Side-chain changes in a minibinder against a Triticeae replication protein A domain

The target was the first OB fold domain-containing protein of replication protein A 70 kDa DNA-binding subunit B/D, from Triticeae.

Target sequence: MAPINLRRQRTFANFTKNPVEPRFIDFDGIEYSDTFRTCSICVRVDVKFPVNPSGDKLHFILMDKTGAKIEAIVAGKDLVNRFNITLHMGRKYIIHGVTMRPNFEELECRYIQHTYECSFNARTFVESLSLQFPTYPKHLMPFQEVQRCPRNTFVDIIGIVVHYDGHERIGGYPGAEIHREVTFMDMWYV

Starting binder sequence: LSELLANITITSPDGLEKQAVEVRLKEDDDGLYLEVAVFTLDLDEDGNELGMSADVQRFAPSELPAIVARYTSTRDAHRAARQ

Modelled complex:
Amino acid sequence: MAPINLRRQRTFANFTKNPVEPRFIDFDGIEYSDTFRTCSICVRVDVKFPVNPSGDKLHFILMDKTGAKIEAIVAGKDLVNRFNITLHMGRKYIIHGVTMRPNFEELECRYIQHTYECSFNARTFVESLSLQFPTYPKHLMPFQEVQRCPRNTFVDIIGIVVHYDGHERIGGYPGAEIHREVTFMDMWYV
Amino acid sequence: LSELLANITITSPDGLEKQAVEVRLKEDDDGLYLEVAVFTLDLDEDGNELGMSADVQRFAPSELPAIVARYTSTRDAHRAARQ
């Protein structure tokens, strides 16, 4: 039976206001217009923070297929419980129904310099993804700028390891943190 | 072309309002323009969000040199006032 003039990949033609229609976005492309409707993202969870003591906040640092990063926020005990068991560090996902919003915190109070953050809600849902992601983050920080970052800022650097401390250090603070001192040489300064 | 020129966050003295101001240099078929988006977040006294709004303005490409000059001058004055 040929020819068939009608090719249908989707049946969404009649849904001009359908909120479930997927709209994929890359993190470096986020603008104000993206804050008025939900979107879909393809991500790897690069950092998963512990749930706060009250159990009502859960944070992530997500990386998209281009290597750009954003903070993701889950608020409310029910959502935190759901996404704490759903999303795992190092794994890749498609996450649907997220909202982008400006980060209203000053740089000193946030983990990532991106001016937007991703927010989860009750309609947010997750699919597993096995696609290849980049080896390097897109936005590497020059060593000269690292010292000017606020404390607790997550930075991406690349360098040549010229020394590392081979033994475990016992910190002077609770939690008995395990540390390894690493010395890098900046590949760009020469 | 969409390049972020400024991102400024402002918290009201009473903590009941936060603002994020975003200034971007963009380009369309008519040339370069500035896009200024102002987000406002309203909070209650416990810090819970009451609502968010956004206002966006765009400036014609012919206005860009004057606006850039004003941005630079304002930035430099702001930096000098931090003593």
């Amino acid at each position: 039976m040929a020819p068939i003039n009608l090719r249908r990949q989707r049946t969404f033609a009649n849904f001009t206001k359908n909120p479930v229609e997927p709209r994929f976005i890359d993190f470096d492309g986020i603008e104000y217009s993206d804050t008025f409707r939900t979107c879909s993202i393809c991500v790897r969870v690069d950092v998963k923070f512990p749930v706060n003591p009250s159990g009502d906040k859960l944070h992530f640092i997500l990386m998209d297929k281009t290597g750009a990063k954003i903070e993701a926020i889950v608020a409310g005990k029910d959502l935190v419980n759901r996404f704490n068991i759903t999303l795992h560090m190092g794994r890749k996902y498609i996450i649907h129904g997220v909202t982008m919003r400006p980060n209203f915190e000053e740089l000193e109070c946030r983990y990532i310099q991106h001016t937007y953050e991703c927010s989860f809600n009750a309609r947010t849902f997750v699919e597993s993804l096995s696609l290849q992601f980049p080896t390097y983050p897109k936005h590497l920080m020059p060593f000269q700028e690292v010292q000017r970052c606020p404390r607790n800022t997550f930075v991406d650097i690349i360098g040549i390891v010229v020394h590392y401390d081979g033994h475990e250090r016992i910190g002077g603070y609770p939690g008995a943190e395990i540390h390894r001192e690493v010395t890098f040489m900046d590949m760009w300064y020469v | 072309l969409s390049e972020l020129l400024a991102n400024i966050t402002i918290t009201s003295p009473d903590g009941l309002e936060k603002q994020a101001v975003e200034v971007r240099l963009k380009e369309d078929d008519d040339g370069l323009y500035l896009e200024v988006a102002v987000f406002t977040l309203d909070l209650d006294e416990d810090g819970n969000e009451l609502g968010m709004s956004a206002d966006v303005q765009r400036f014609a490409p012919s206005e860009l040199p004057a606006i850039v000059a004003r941005y630079t001058s304002t930035r430099d004055a702001h930096r000098a006032a931090r003593q």

All structures and effects on binding here were computed, and none has been tested at the bench.

After Ser2Lys + Lys18Ile + Leu41Trp, the binder was predicted to hold the target far more loosely than the starting design, which remained the incumbent. Ser2 had hydrogen-bonded to target Glu31, Lys18 had paired with target Glu105, and Lys18 and Leu41 had both rested against target Phe104. The variant had no reliable placement, so the lost charge pair and the bulky tryptophan were only suspects.

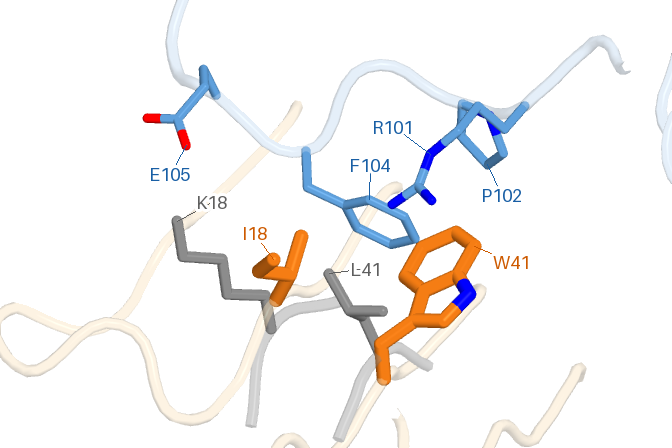
Lys18Ile and Leu41Trp laid onto the earlier pose near target Phe104 and Glu105, with old side chains gray, new ones orange and target residues blue. Throughout, dashed lines are the polar contacts of just the one model drawn; only those that persist from model to model count as bonds in the text.

Against the incumbent, Glu35Ser won on predicted affinity and took its place. Glu35, on the binder's third strand, had leaned on target Tyr32 while sitting close to the like-charged target Glu31. Serine only grazed the tyrosine, but removing the repulsion may have been worth more. Binder Leu4 also picked up target Thr115, while binder Arg58 lost its hydrogen bond to Tyr32.

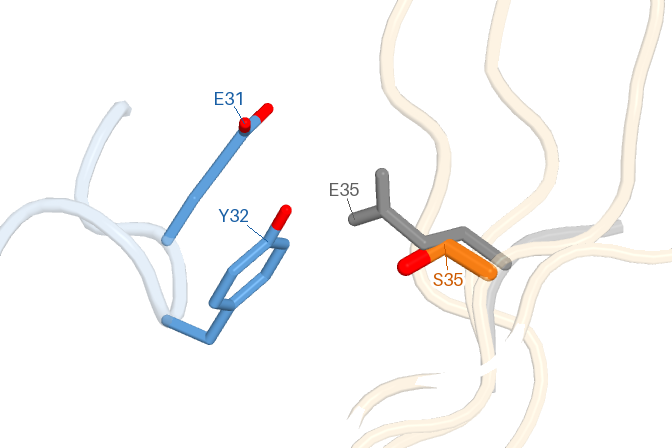
Glu35Ser beside target Glu31 and Tyr32.

Ser35Glu + Phe39His + Ala54Val came out as probably tighter in the prediction and became the incumbent, undoing the previous change. Glu35 regained both its packing and its unfavorable neighbor. His39 kept phenylalanine's contacts with target Tyr32, Pro102 and Phe104, gave up target Thr35, and hydrogen-bonded to target Tyr116. On the fourth strand, Val54 reached target Tyr32 and Phe36, where alanine had made no lasting contact. The added hydrogen bond or the hydrophobic packing could have helped, but the design did not separate them.

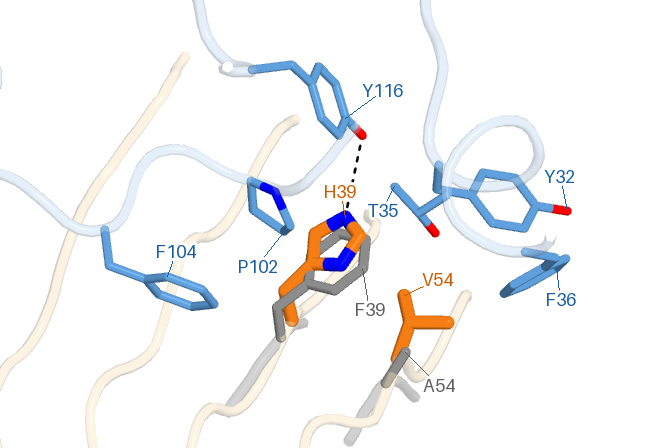
Phe39His and Ala54Val with target Tyr32, Phe36, Pro102, Phe104 and Tyr116.

With Ser2Glu + Glu22Trp + Glu35Asp, the modeled grip was far looser than the incumbent's. Glu2 lost serine's hydrogen bond to target Glu31, and the shorter Asp35 no longer reached target Tyr32. Trp22 spread across target Tyr32, Pro102, Thr115 and Tyr116 but gave up glutamate's hydrogen bond to Tyr116. The binder shifted, breaking hydrogen bonds from its Asn7 and Arg24, so the extra aromatic surface apparently did not cover the polar losses.

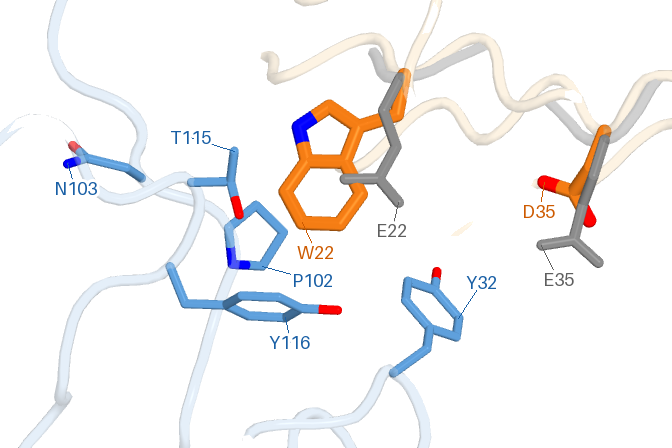
Glu22Trp and Glu35Asp near target Tyr32, Pro102, Thr115 and Tyr116, with the old binder laid onto the new pose.

Lys26Leu lost to the incumbent on computed affinity. Lys26, on the second strand, had formed a salt bridge with target Glu31, whereas leucine found no steady partner. The pose moved, and binder Ser2 also let go of Glu31. The positive charge seemed to help hold that edge in place.

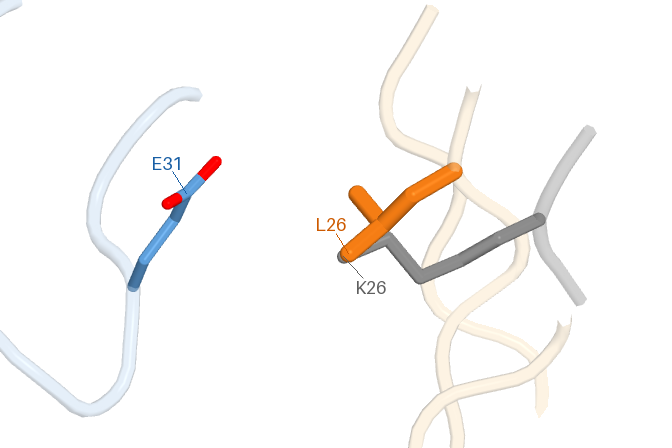
Lys26Leu beside target Glu31.

Glu3Arg was flagged as probably far tighter in the prediction and became the incumbent. Neither side chain at this first-strand position made steady contact with the target, so direct contacts did not explain the gain. Elsewhere, binder Lys18 and Arg79 gained salt bridges to target Glu105 and Glu106, respectively, and binder Glu22 gained a hydrogen bond to target Thr115. Reversing a negative charge may have suited this glutamate-rich site from a distance.

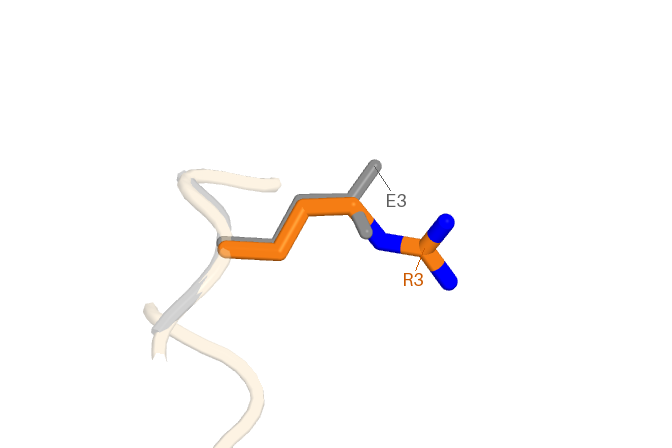
Glu3Arg, with no target residue close enough to be drawn.

After His39Val, the binder was expected to hold on far more loosely than the incumbent. Of histidine's contacts with target Tyr32, Pro102, Phe104 and Tyr116, valine kept only the proline. A short, branched side chain probably could not span the space between those rings.

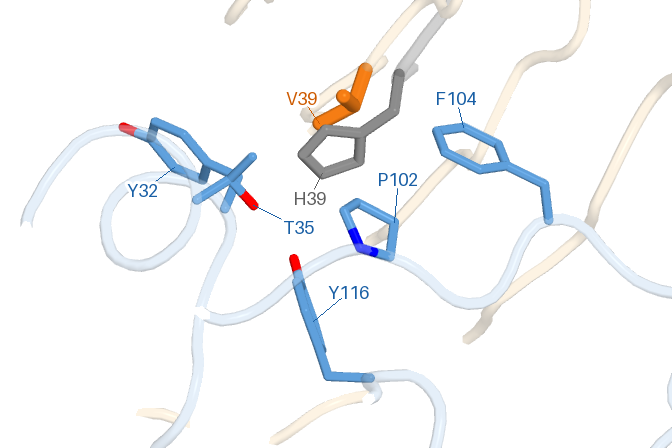
His39Val among target Tyr32, Pro102, Phe104 and Tyr116.

Against the incumbent, Ala20Ser + Glu22Asp + Leu41Tyr lost heavily on predicted affinity. Ala20 and Leu41 had packed against target Phe104, and Glu22 had hydrogen-bonded to target Thr115 and Tyr116. No dependable pose emerged. Added polarity and bulk around Phe104, or the shorter acid, might have been responsible.

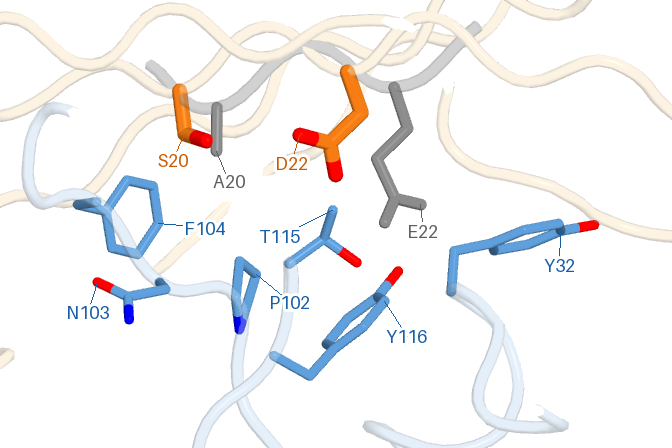
Glu22Asp and Ala20Ser laid onto the earlier pose near target Phe104, Thr115 and Tyr116.

Asn7His + Thr9Ser + Gln19Ile looked far looser than the incumbent in the prediction. His7 still touched target Thr115 but lacked asparagine's hydrogen bond to target Arg110. Ser9 traded threonine's packing against target Phe104 and Glu105 for a hydrogen bond to the Glu105 backbone and contact with Glu106. Position 19 only brushed Phe104 either way, making the two first-strand changes the likelier causes.

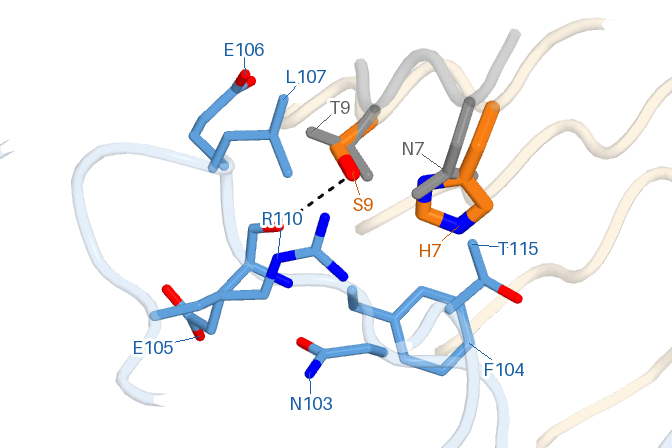
Thr9Ser and Asn7His with target Phe104, Glu105, Glu106, Arg110 and Thr115.

With His39Phe, the binder was predicted to hold on about as tightly as the incumbent, which stayed. Phenylalanine kept target Tyr32, Pro102 and Phe104, added Thr35 and dropped the hydrogen bond to Tyr116. A flat ring therefore seemed more important than that bond. The tie also hinted that Ala54Val had driven the earlier three-change gain, although it was never tried alone.

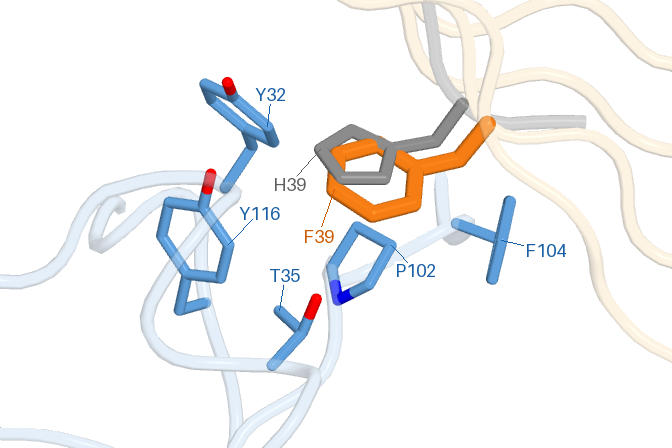
His39Phe among target Tyr32, Thr35, Pro102, Phe104 and Tyr116.

Glu49Gln fell far behind the incumbent on modeled affinity. Glu49, in a binder loop, had formed a salt bridge with target Arg101. Glutamine, similar in size but neutral, made no lasting contact, and the binder adopted a different pose. The charge pair probably helped set its orientation.

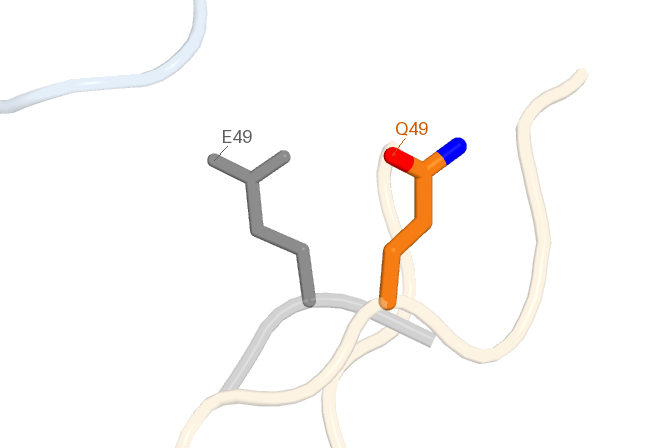
Glu49Gln with the old binder laid onto the new pose and no target residue close enough to be drawn.

Lys18Trp was flagged by the prediction as probably far looser than the incumbent. Lysine had done two jobs, lying against target Phe104 while its charged tip paired with target Glu105. Tryptophan offered bulk without charge, a likely mismatch here, though the model could not place the variant convincingly.

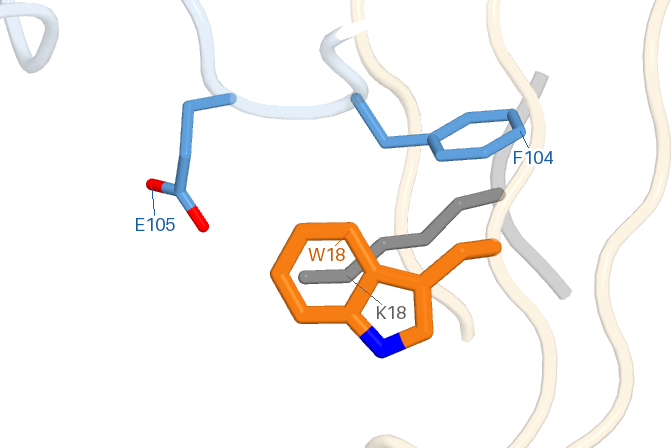
Lys18Trp laid onto the earlier pose beside target Phe104 and Glu105.

After Arg79Tyr, the computed hold was far weaker than the incumbent's. From the binder's helix, Arg79 had made salt bridges to target Glu106 and Glu108. Tyrosine kept no steady contact, suggesting that this acidic patch needed a long, positive side chain.

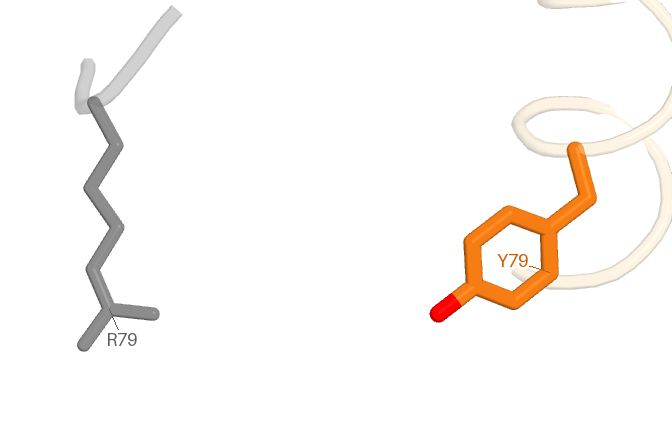
Arg79Tyr with the old binder laid onto the new pose and no target residue close enough to be drawn.

Against the incumbent, Ala20Gln + Glu49Leu + Met52Ala lost by a wide margin on predicted affinity. The changes enlarged a small residue facing target Phe104, removed the charge that paired with target Arg101, and trimmed a methionine lying on target Pro102 and Phe104. No trustworthy pose resulted. Given Glu49Gln, the lost charge alone might have been enough.

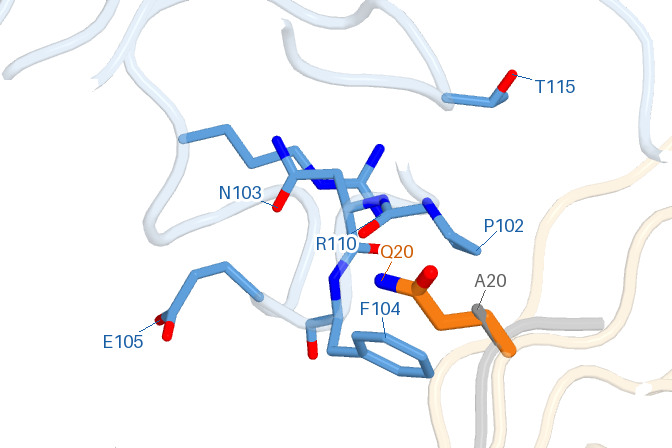
Ala20Gln laid onto the earlier pose near target Pro102, Phe104 and Glu105.

Arg24Gln + Ala37Asn + His39Leu came out far looser than the incumbent in the prediction. Gln24 lost arginine's hydrogen bond to the backbone of target Ile30 and scarcely reached target Glu31, while Asn37 still packed against target Tyr32. Leu39 touched target Tyr32, Thr35 and Pro102 but lost Phe104 and Tyr116, and the pose shifted. The result fitted a preference for a ring at 39 without isolating it.

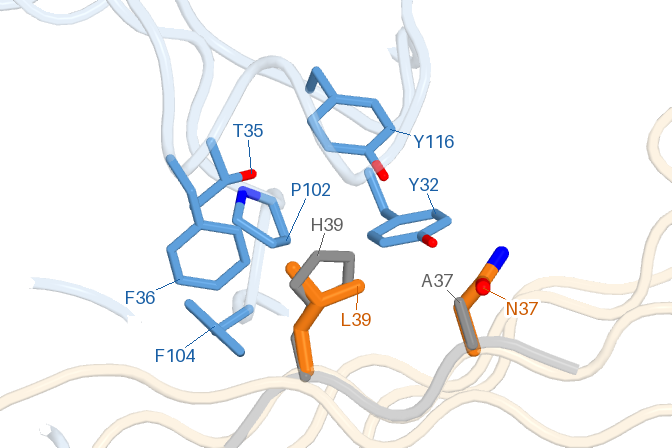
His39Leu and Ala37Asn near target Tyr32, Thr35, Pro102 and Phe104, with the old binder laid onto the new pose.

With Lys18Arg + Glu22Asp + His39Asn, the binder was expected to hold on more loosely than the incumbent. Arg18 preserved lysine's contacts with target Phe104 and Glu105. Asp22 kept the hydrogen bond to target Tyr116 but lost its packing there and its bond to target Thr115, while Asn39 lost target Tyr32 and Tyr116. The two shortened side chains were the more plausible causes.

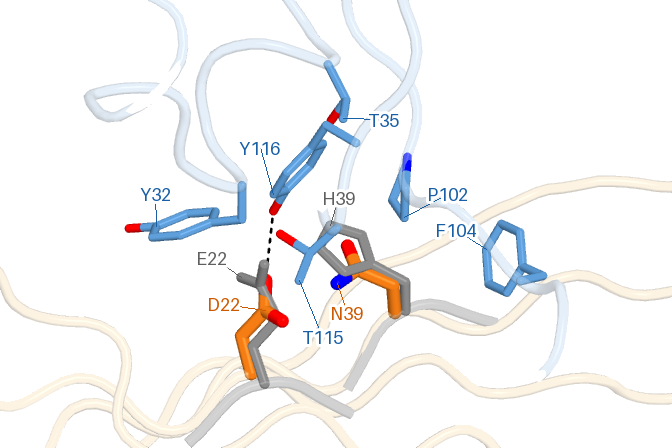
His39Asn and Glu22Asp with target Tyr32, Pro102, Phe104, Thr115 and Tyr116.

Lys26His lost heavily to the incumbent on modeled affinity. Histidine, shorter and mostly neutral, only skimmed target Glu31. The binder moved, its Ser2 and Arg24 came away from Glu31, and Arg24 lost its bond to the target Ile30 backbone. As with leucine, losing the salt bridge seemed to unsettle neighboring contacts.

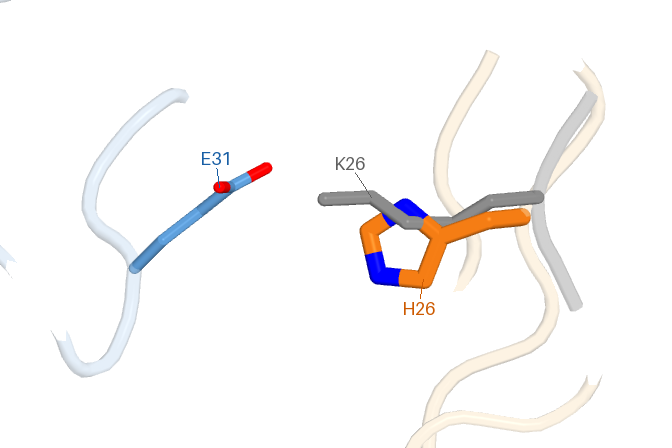
Lys26His beside target Glu31, with the old binder laid onto the new pose.

Ala37Gly was flagged as probably far looser than the incumbent in the prediction. Removing the methyl group ended the contact with target Tyr32, and binder His39 lost its hydrogen bond to target Tyr116. Glycine may also have made the third strand less stable.

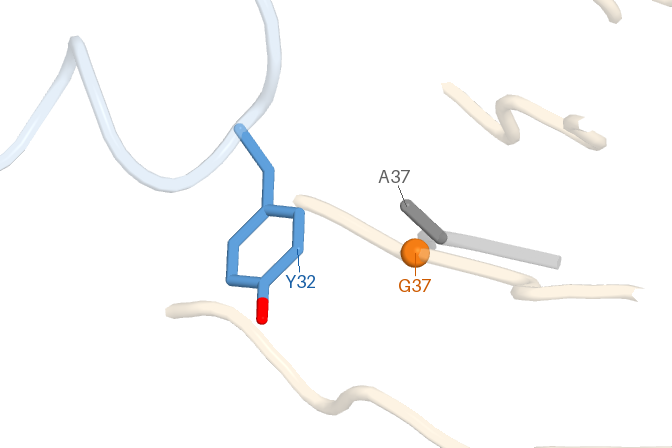
Ala37Gly beside target Tyr32.

The best design overall carried Glu3Arg + Phe39His + Ala54Val. It was predicted to bind far more tightly than the start, with a confidently modeled interface.

Final binder sequence: LSRLLANITITSPDGLEKQAVEVRLKEDDDGLYLEVAVHTLDLDEDGNELGMSVDVQRFAPSELPAIVARYTSTRDAHRAARQ

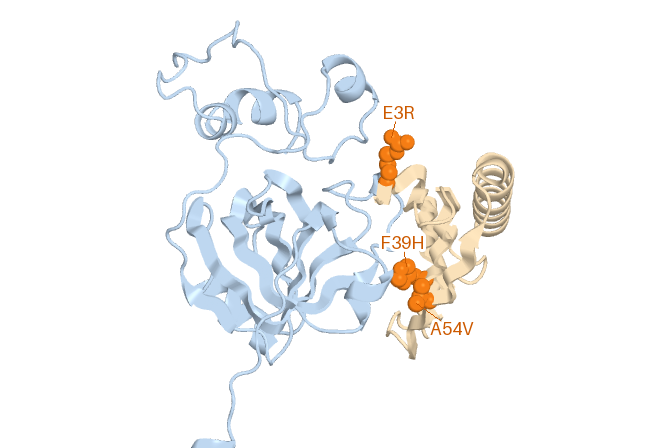
The final complex, with the target pale blue, the binder pale orange and side chains that differ from the start as orange spheres.

The predictions favored close packing around target Tyr32, Pro102 and Phe104. That meant a flat ring at binder position 39, either histidine or phenylalanine, a methyl group retained at 37, and probably valine at 54. Binder Thr9, Ala20, Leu41 and Met52 covered Phe104, while Asn7, Glu22 and Arg24 supplied hydrogen bonds, though these were only changed in combinations.

Around that center, the predictions favored matched charges: binder Lys26 for target Glu31, Lys18 for Glu105, Arg79 for Glu106 and Glu108, and Glu49 for Arg101. They also favored arginine over glutamate at binder position 3, despite its lack of direct contact. The changes to avoid were neutralizing those salt-bridge partners, even with large aromatics, replacing the ring at 39, and stripping 37 down to glycine.